Designing a minibinder against a Peptoniphilus PF11148 family protein

One helical phenylalanine stands out at the binding site of this target, a PF11148 family protein from Peptoniphilus: side chains from both the first and third helices of the starting binder gather around it.

Target sequence: MITKRSVRFRLKDETAKVFSVTFDNPKEDIKQADIAAFNSFVMENDIFRPYGAKVASLVGAELVTVTRTDIK

Starting minibinder, 76 residues: MEEEKERARNALEVLRASGRADERILRVLDRIEREVDEATSEAELDALFAEIADVFHFLFLSDAKEPKPNAKVEFQ

Modelled complex:
């Protein structure tokens, strides 16, 4: 049995287009303060513009867990 | 292109000022900054922004002991 954990941030740019940034293996005790810190870093430094416009807001963040079990 | 490089430099300074980067991570940030200065294409800068996000993840969002490429940007 293999379990993978990711954190997925959904961001909206100034033209209302949404994109996601996903990181594997987030810390076990990830909290809202960590989500806010990522949002602030992205918005204050404008590091992502996949559609050309700067990020305007964080839509949400979710933990994604995928479990695979070998069937033999 | 110079506006994009300035954004990258500012983001790197935020990471340096965070107080979370040890000497190893500071060297990673120095390398990224050199590559920002030397970049000649948007593709190079896009990859460097992903590396900057990876360092943020390592310092703030991860329990990992070693940084590695991790960020995935997905259109909706």
């Amino acid at each position: 049995m293999i379990t993978k954990r990711s954190v997925r941030f959904r961001l909206k740019d100034e033209t209302a287009k949404v994109f996601s940034v996903t990181f594997d293996n987030p810390k076990e005790d990830i909290k809202q303060a960590d989500i806010a810190a990522f949002n602030s870093f992205v918005m204050e430094n404008d590091i992502f513009r996949p559609y050309g416009a700067k990020v305007a807001s964080l839509v949400g963040a979710e933990l994604v867990t995928v479990t695979r079990t070998d069937i033999k | 292109m110079e506006e994009e490089k300035e954004r990258a430099r500012n983001a790197l300074e935020v990471l340096r000022a965070s107080g979370r980067a040890d000497e190893r991570i500071l060297r990673v940030l120095d390398r990224i900054e050199r590559e920002v200065d030397e970049a000649t294409s948007e593709a190079e800068l896009d990859a460097l922004f992903a590396e900057i996000a990876d360092v943020f993840h390592f310092l703030f969002l991860s329990d990992a002991k070693e940084p590695k490429p991790n960020a995935k940007v997905e259109f909706q």

That residue is target Phe41, which forms a hydrophobic surface with Phe23, Phe38, Ile47 and Phe48. Nearby, a target strand pairs with the binder's tail and leads into a loop beginning at Asp24. All structures and outcomes here are computed predictions of binding, not measurements. Each round alters the parent sequence, meaning the best design so far.

Round 1. N70R, in a binder loop, ranks level with the parent sequence and is not kept. Asn70 touches target Phe23 and Asp24 and hydrogen-bonds to the Asp24 backbone, whereas arginine finds no lasting partner. The contacts do not explain why this loss is tolerated.

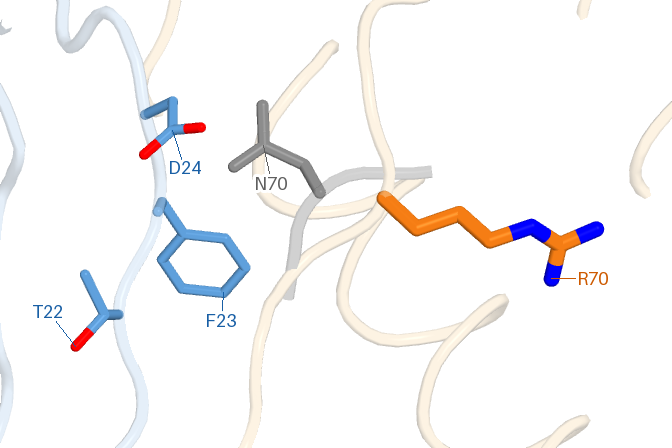
N70R beside target Thr22, Phe23 and Asp24, with the old side chain gray, the new one orange and target residues blue. Throughout, dashed lines are the polar contacts of just the one model drawn; only those that persist from model to model count as bonds in the text.

Round 2. F60Q, in the binder's third helix, is predicted to be harmless but brings no gain, so Phe60 stays. Either residue bonds to target Lys27 through its own backbone, which probably makes the side chain unimportant.

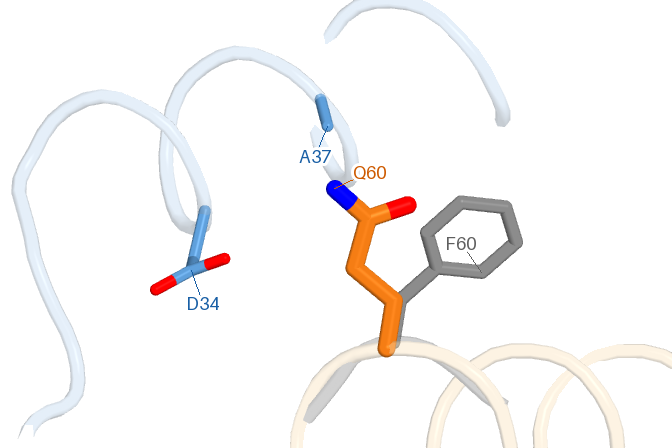
F60Q near target Asp34 and Ala37.

Round 3. The loop change S62W scores below the parent sequence and is dropped. Serine only grazes target Asn25 and Lys27, while tryptophan rests against Asn25. Neighboring contacts rearrange, with binder Leu61 leaving target Asp34 and binder Asp63 trading its bond to the target's Glu28 backbone for one to Asn25. The bulky ring may displace the loop.

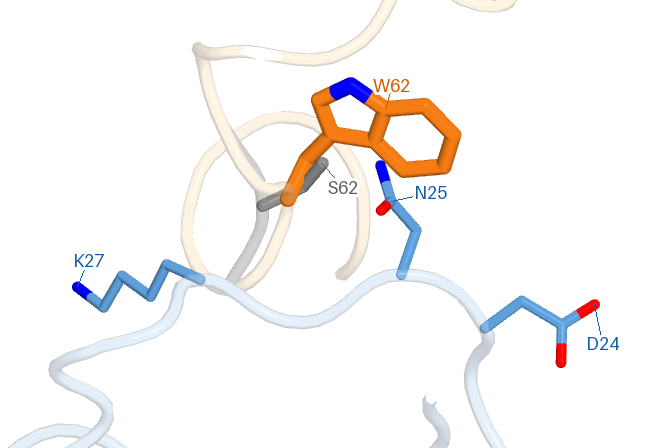
S62W with target Asp24, Asn25 and Lys27.

Round 4. A71L and Q76E, both in the binder's tail, together leave the ranking about the same and are not adopted. Leucine extends alanine's contact with target Phe23 to Val21 and Phe48, although binder Val73 loses Phe48. Glutamate adds salt bridges to target Arg8 and Arg10 and a hydrogen bond to Ser20. Extra contacts need not improve a design.

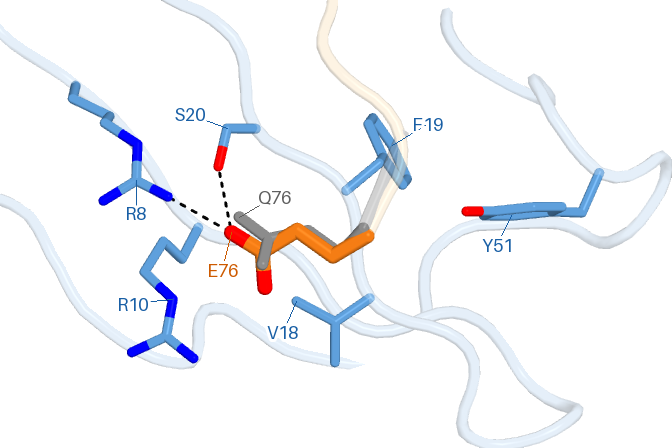
Q76E among target Arg8, Arg10, Val18, Ser20 and Tyr51.

Round 5. N70S ranks better and enters the parent sequence. Serine keeps the hydrogen bond to the target's Asp24 backbone while shedding asparagine's packing against Phe23 and Asp24. A shorter polar side chain may make that bond with less crowding.

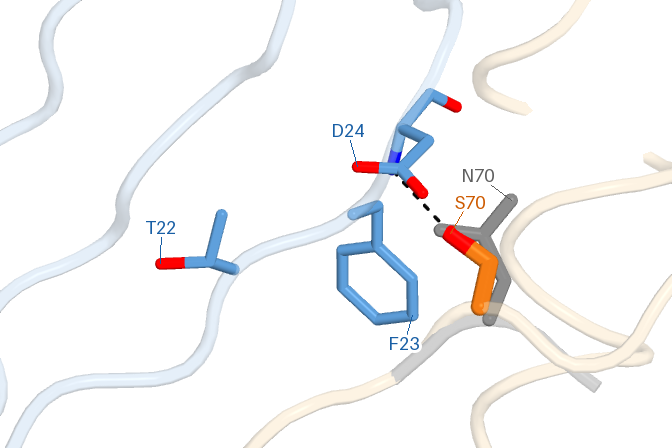
N70S beside target Thr22, Phe23 and Asp24.

Round 6. H57Y, in the third helix, is predicted to be helpful and is carried forward. Like histidine, tyrosine touches target Phe23 and bonds to the Asp24 backbone, but it also lies against Asp24 and Pro26. Binder Ser62 gains a hydrogen bond to the target's Asn25 backbone. Aromatic rings often sit well on proline, and the larger ring plausibly fits this loop more closely.

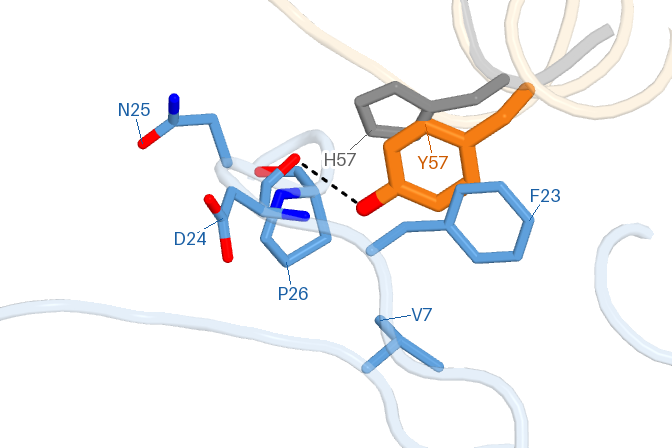
H57Y with target Phe23, Asp24, Asn25 and Pro26.

Round 7. Y57F with F75I scores above the parent sequence, and both changes are kept. Binder Phe57 gives up the bond to target Asp24 and sits against Phe23, Asn25 and Pro26. In the tail, Ile75 meets target Pro50 and Tyr51 just as phenylalanine did. The tyrosine hydroxyl appears dispensable, though neither change can be credited alone.

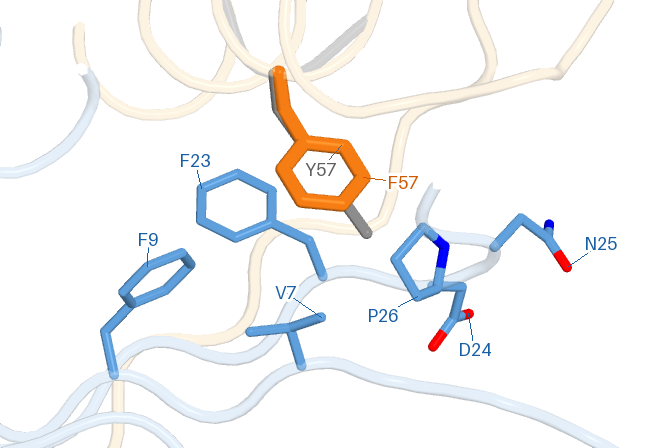
Y57F with target Phe23, Asp24, Asn25 and Pro26.

Round 8. D54I in the third helix and E74H in the binder's strand rank worse together and are discarded. Isoleucine presses on target Phe23, which aspartate hardly reached. Histidine preserves backbone pairing with target Ser20 but loses glutamate's additional hydrogen bond to it, and binder Ser70 loses its bond to target Asp24. These polar losses may outweigh the new packing.

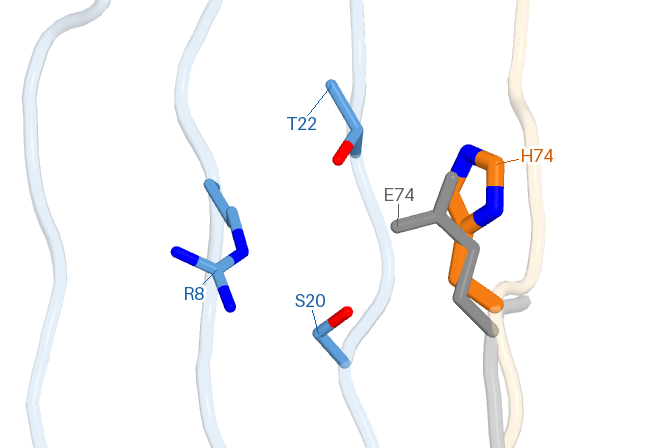
E74H near target Arg8, Ser20 and Thr22.

Round 9. S62D scores far below the parent sequence, so serine stays. Aspartate loses the hydrogen bond to the target's Asn25 backbone, and binder Ser70 again loses its bond to target Asp24. A carboxylate cannot donate a hydrogen bond as a hydroxyl can. Taken with round 3, this suggests that the position suits a small, neutral residue.

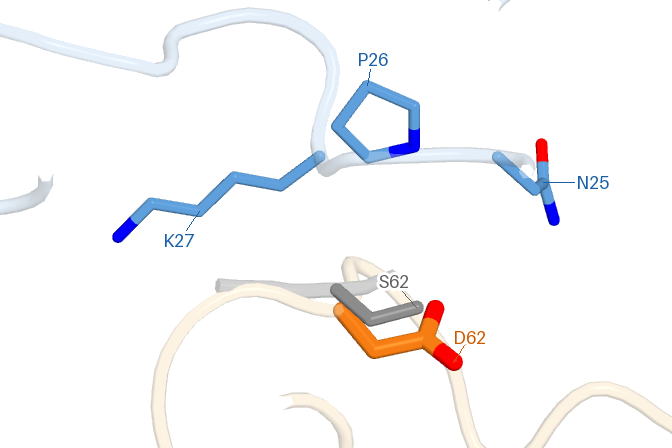
S62D beside target Asn25, Pro26 and Lys27.

Round 10. The pair L61V and S70Q is predicted to be harmful and is set aside. At the end of the third helix, valine retains the backbone bond with target Lys27 but touches Ile30 instead of Asp34. Glutamine keeps serine's contacts and adds target Phe23, much like the original asparagine. This may undo the gain of round 5, but either change could be responsible.

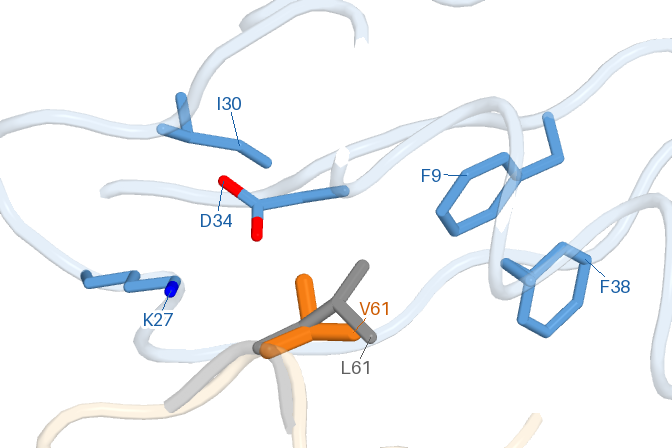
L61V among target Lys27, Ile30, Asp34 and Phe38.

Round 11. F56Y, in the third helix, scores on a par with the parent sequence, which stands. The ring still lies against target Phe38 and Phe41, while contact with Ala37 becomes a hydrogen bond to its backbone. Preserved aromatic packing probably accounts for the tolerance.

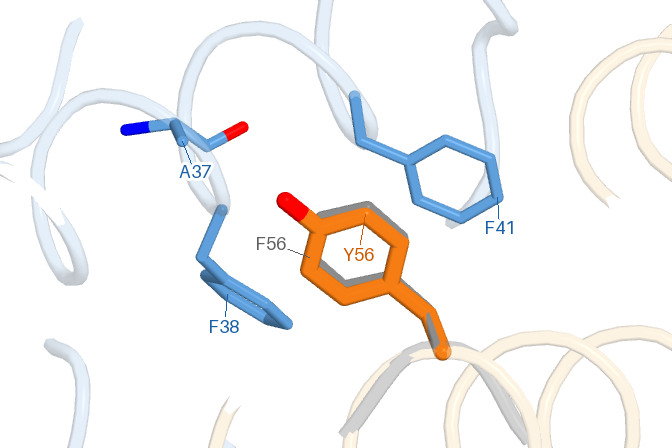
F56Y with target Ala37, Phe38 and Phe41.

Round 12. L15K in the first helix and A53T in the third rank far worse and are rejected. Lysine still touches target Phe41, and threonine adds Phe41 to alanine's partners, Phe23 and Phe48. However, binder Val14 and Ile52 both lose Phe41. A charge beside this hydrophobic cluster, a branched polar residue within it, or both may disturb the fit.

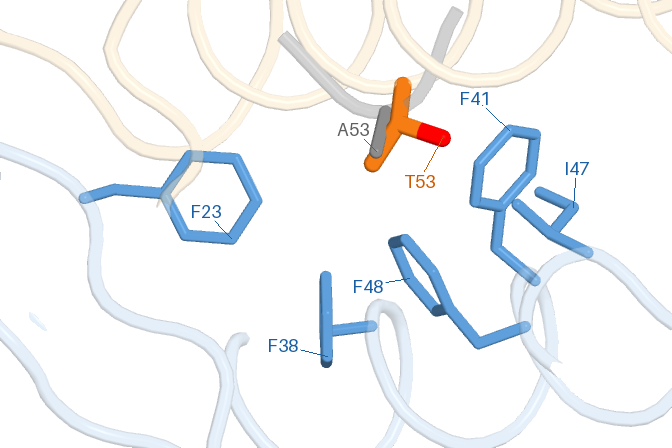
A53T among target Phe23, Phe38, Phe41, Ile47 and Phe48.

Round 13. Combining D63G in the loop with K72R in the strand makes little difference to the ranking, and neither is retained. Glycine exchanges contacts with target Lys27 and Glu28 for a backbone bond to Asn25. Arginine keeps the pairing with target Thr22 and gains a salt bridge to Asp24, but approaches the target's positive Lys4. Gains and losses may cancel.

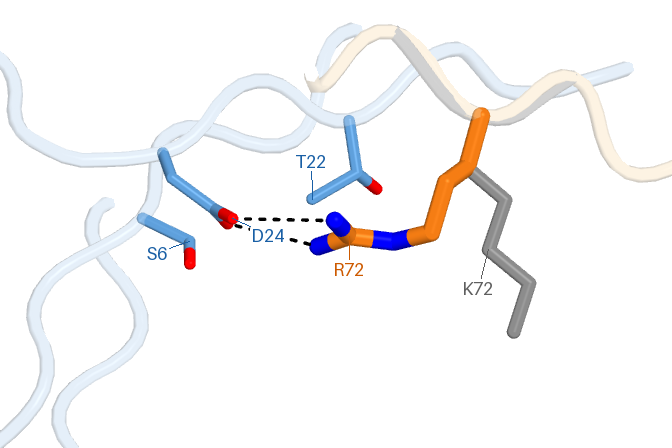
K72R near target Ser6, Thr22 and Asp24.

Round 14. F56V is predicted to be very harmful, and Phe56 remains. Valine reaches target Phe38 and Phe41 but no longer Ala37. Binder Ile52 also loses target Phe41, and binder Phe60 loses its bond to target Lys27. Since tyrosine is tolerated, a large ring seems needed to fill this space.

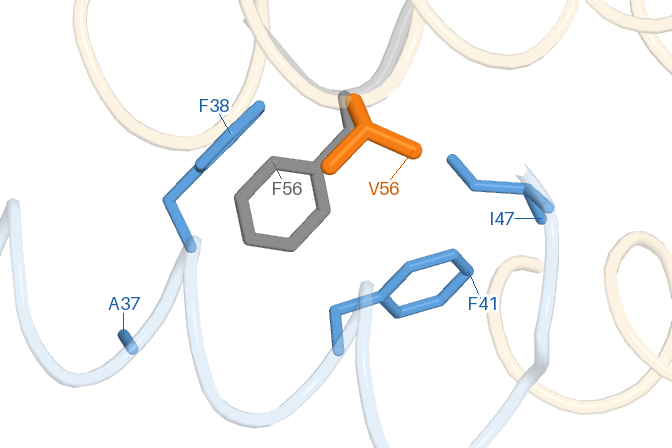
F56V with target Ala37, Phe38, Phe41 and Ile47.

Round 15. F57G ranks worse and is not carried forward. Glycine only brushes target Phe23 and abandons Asn25 and Pro26, while binder Ser62 loses its bond to target Asn25. Removing the ring likely leaves a gap, and glycine may also loosen the helix.

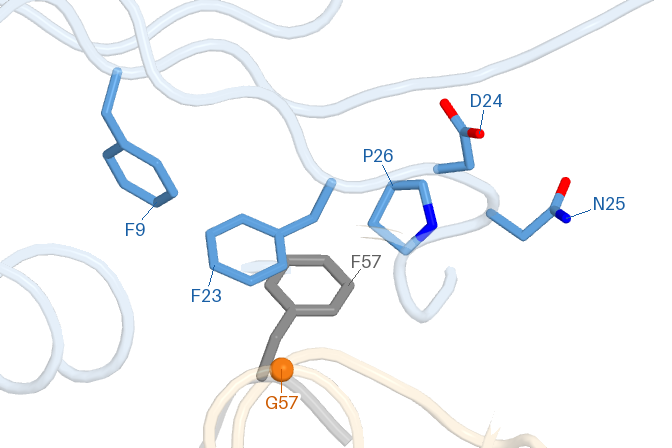
F57G with target Phe9, Phe23, Asn25 and Pro26.

Round 16. With I75V, the design scores about the same, so Ile75 stays. Both side chains touch target Pro50 and Tyr51, suggesting that a modest hydrophobic group is enough here.

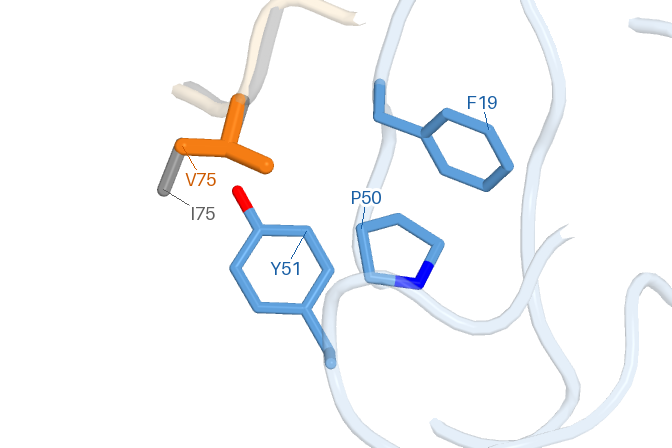
I75V beside target Phe19, Pro50 and Tyr51.

Round 17. F60Y is predicted to be harmless, without displacing the parent sequence. The backbone bond to target Lys27 persists, as it does with glutamine, again implying that this side chain contributes little.

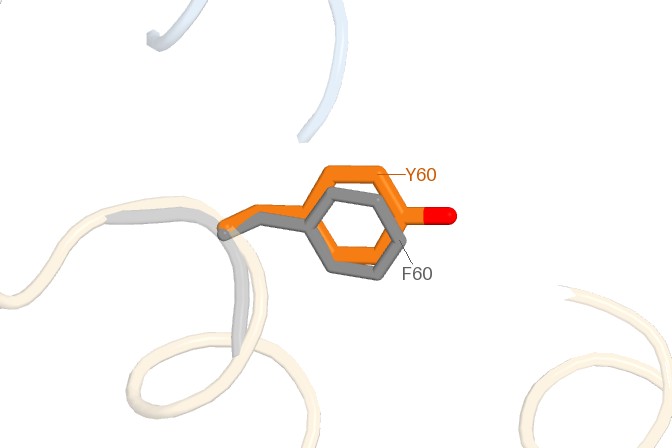
F60Y, with no target residue near enough to be drawn.

The best design overall comes from round 7. It carries H57F, N70S and F75I relative to the starting binder and ranks far better than it, with a confidently predicted interface.

Final sequence: MEEEKERARNALEVLRASGRADERILRVLDRIEREVDEATSEAELDALFAEIADVFFFLFLSDAKEPKPSAKVEIQ

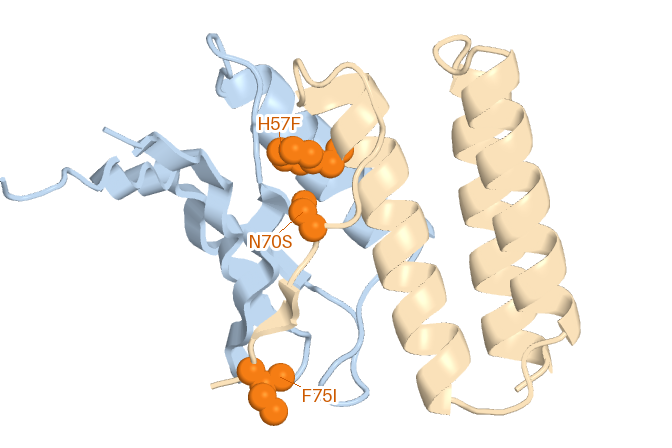
The final complex, with the target pale blue, the binder pale orange and side chains that differ from the start as orange spheres.

Against this target, the predictions favor a hydrophobic center: binder Val14, Leu15, Ile52 and Phe56 around target Phe41, with binder Ala53 against target Phe23 and Phe48. They favor phenylalanine or tyrosine at binder position 56, and another such ring at 57 facing target Phe23 and Pro26. Serine fares best of the residues tried at binder positions 62 and 70, where it bonds to the backbone of the target's loop. In the tail, the favored design pairs binder residues 72 and 74 with the target's strand and places isoleucine or valine at 75, while position 60 tolerates varied side chains.

The predictions disfavor shrinking binder residue 56 or 57 and putting bulk or negative charge at 62. They also disfavor L15K with A53T, D54I with E74H, and L61V with S70Q, each tested only as a pair. Designs that add salt bridges from the tail show no predicted advantage.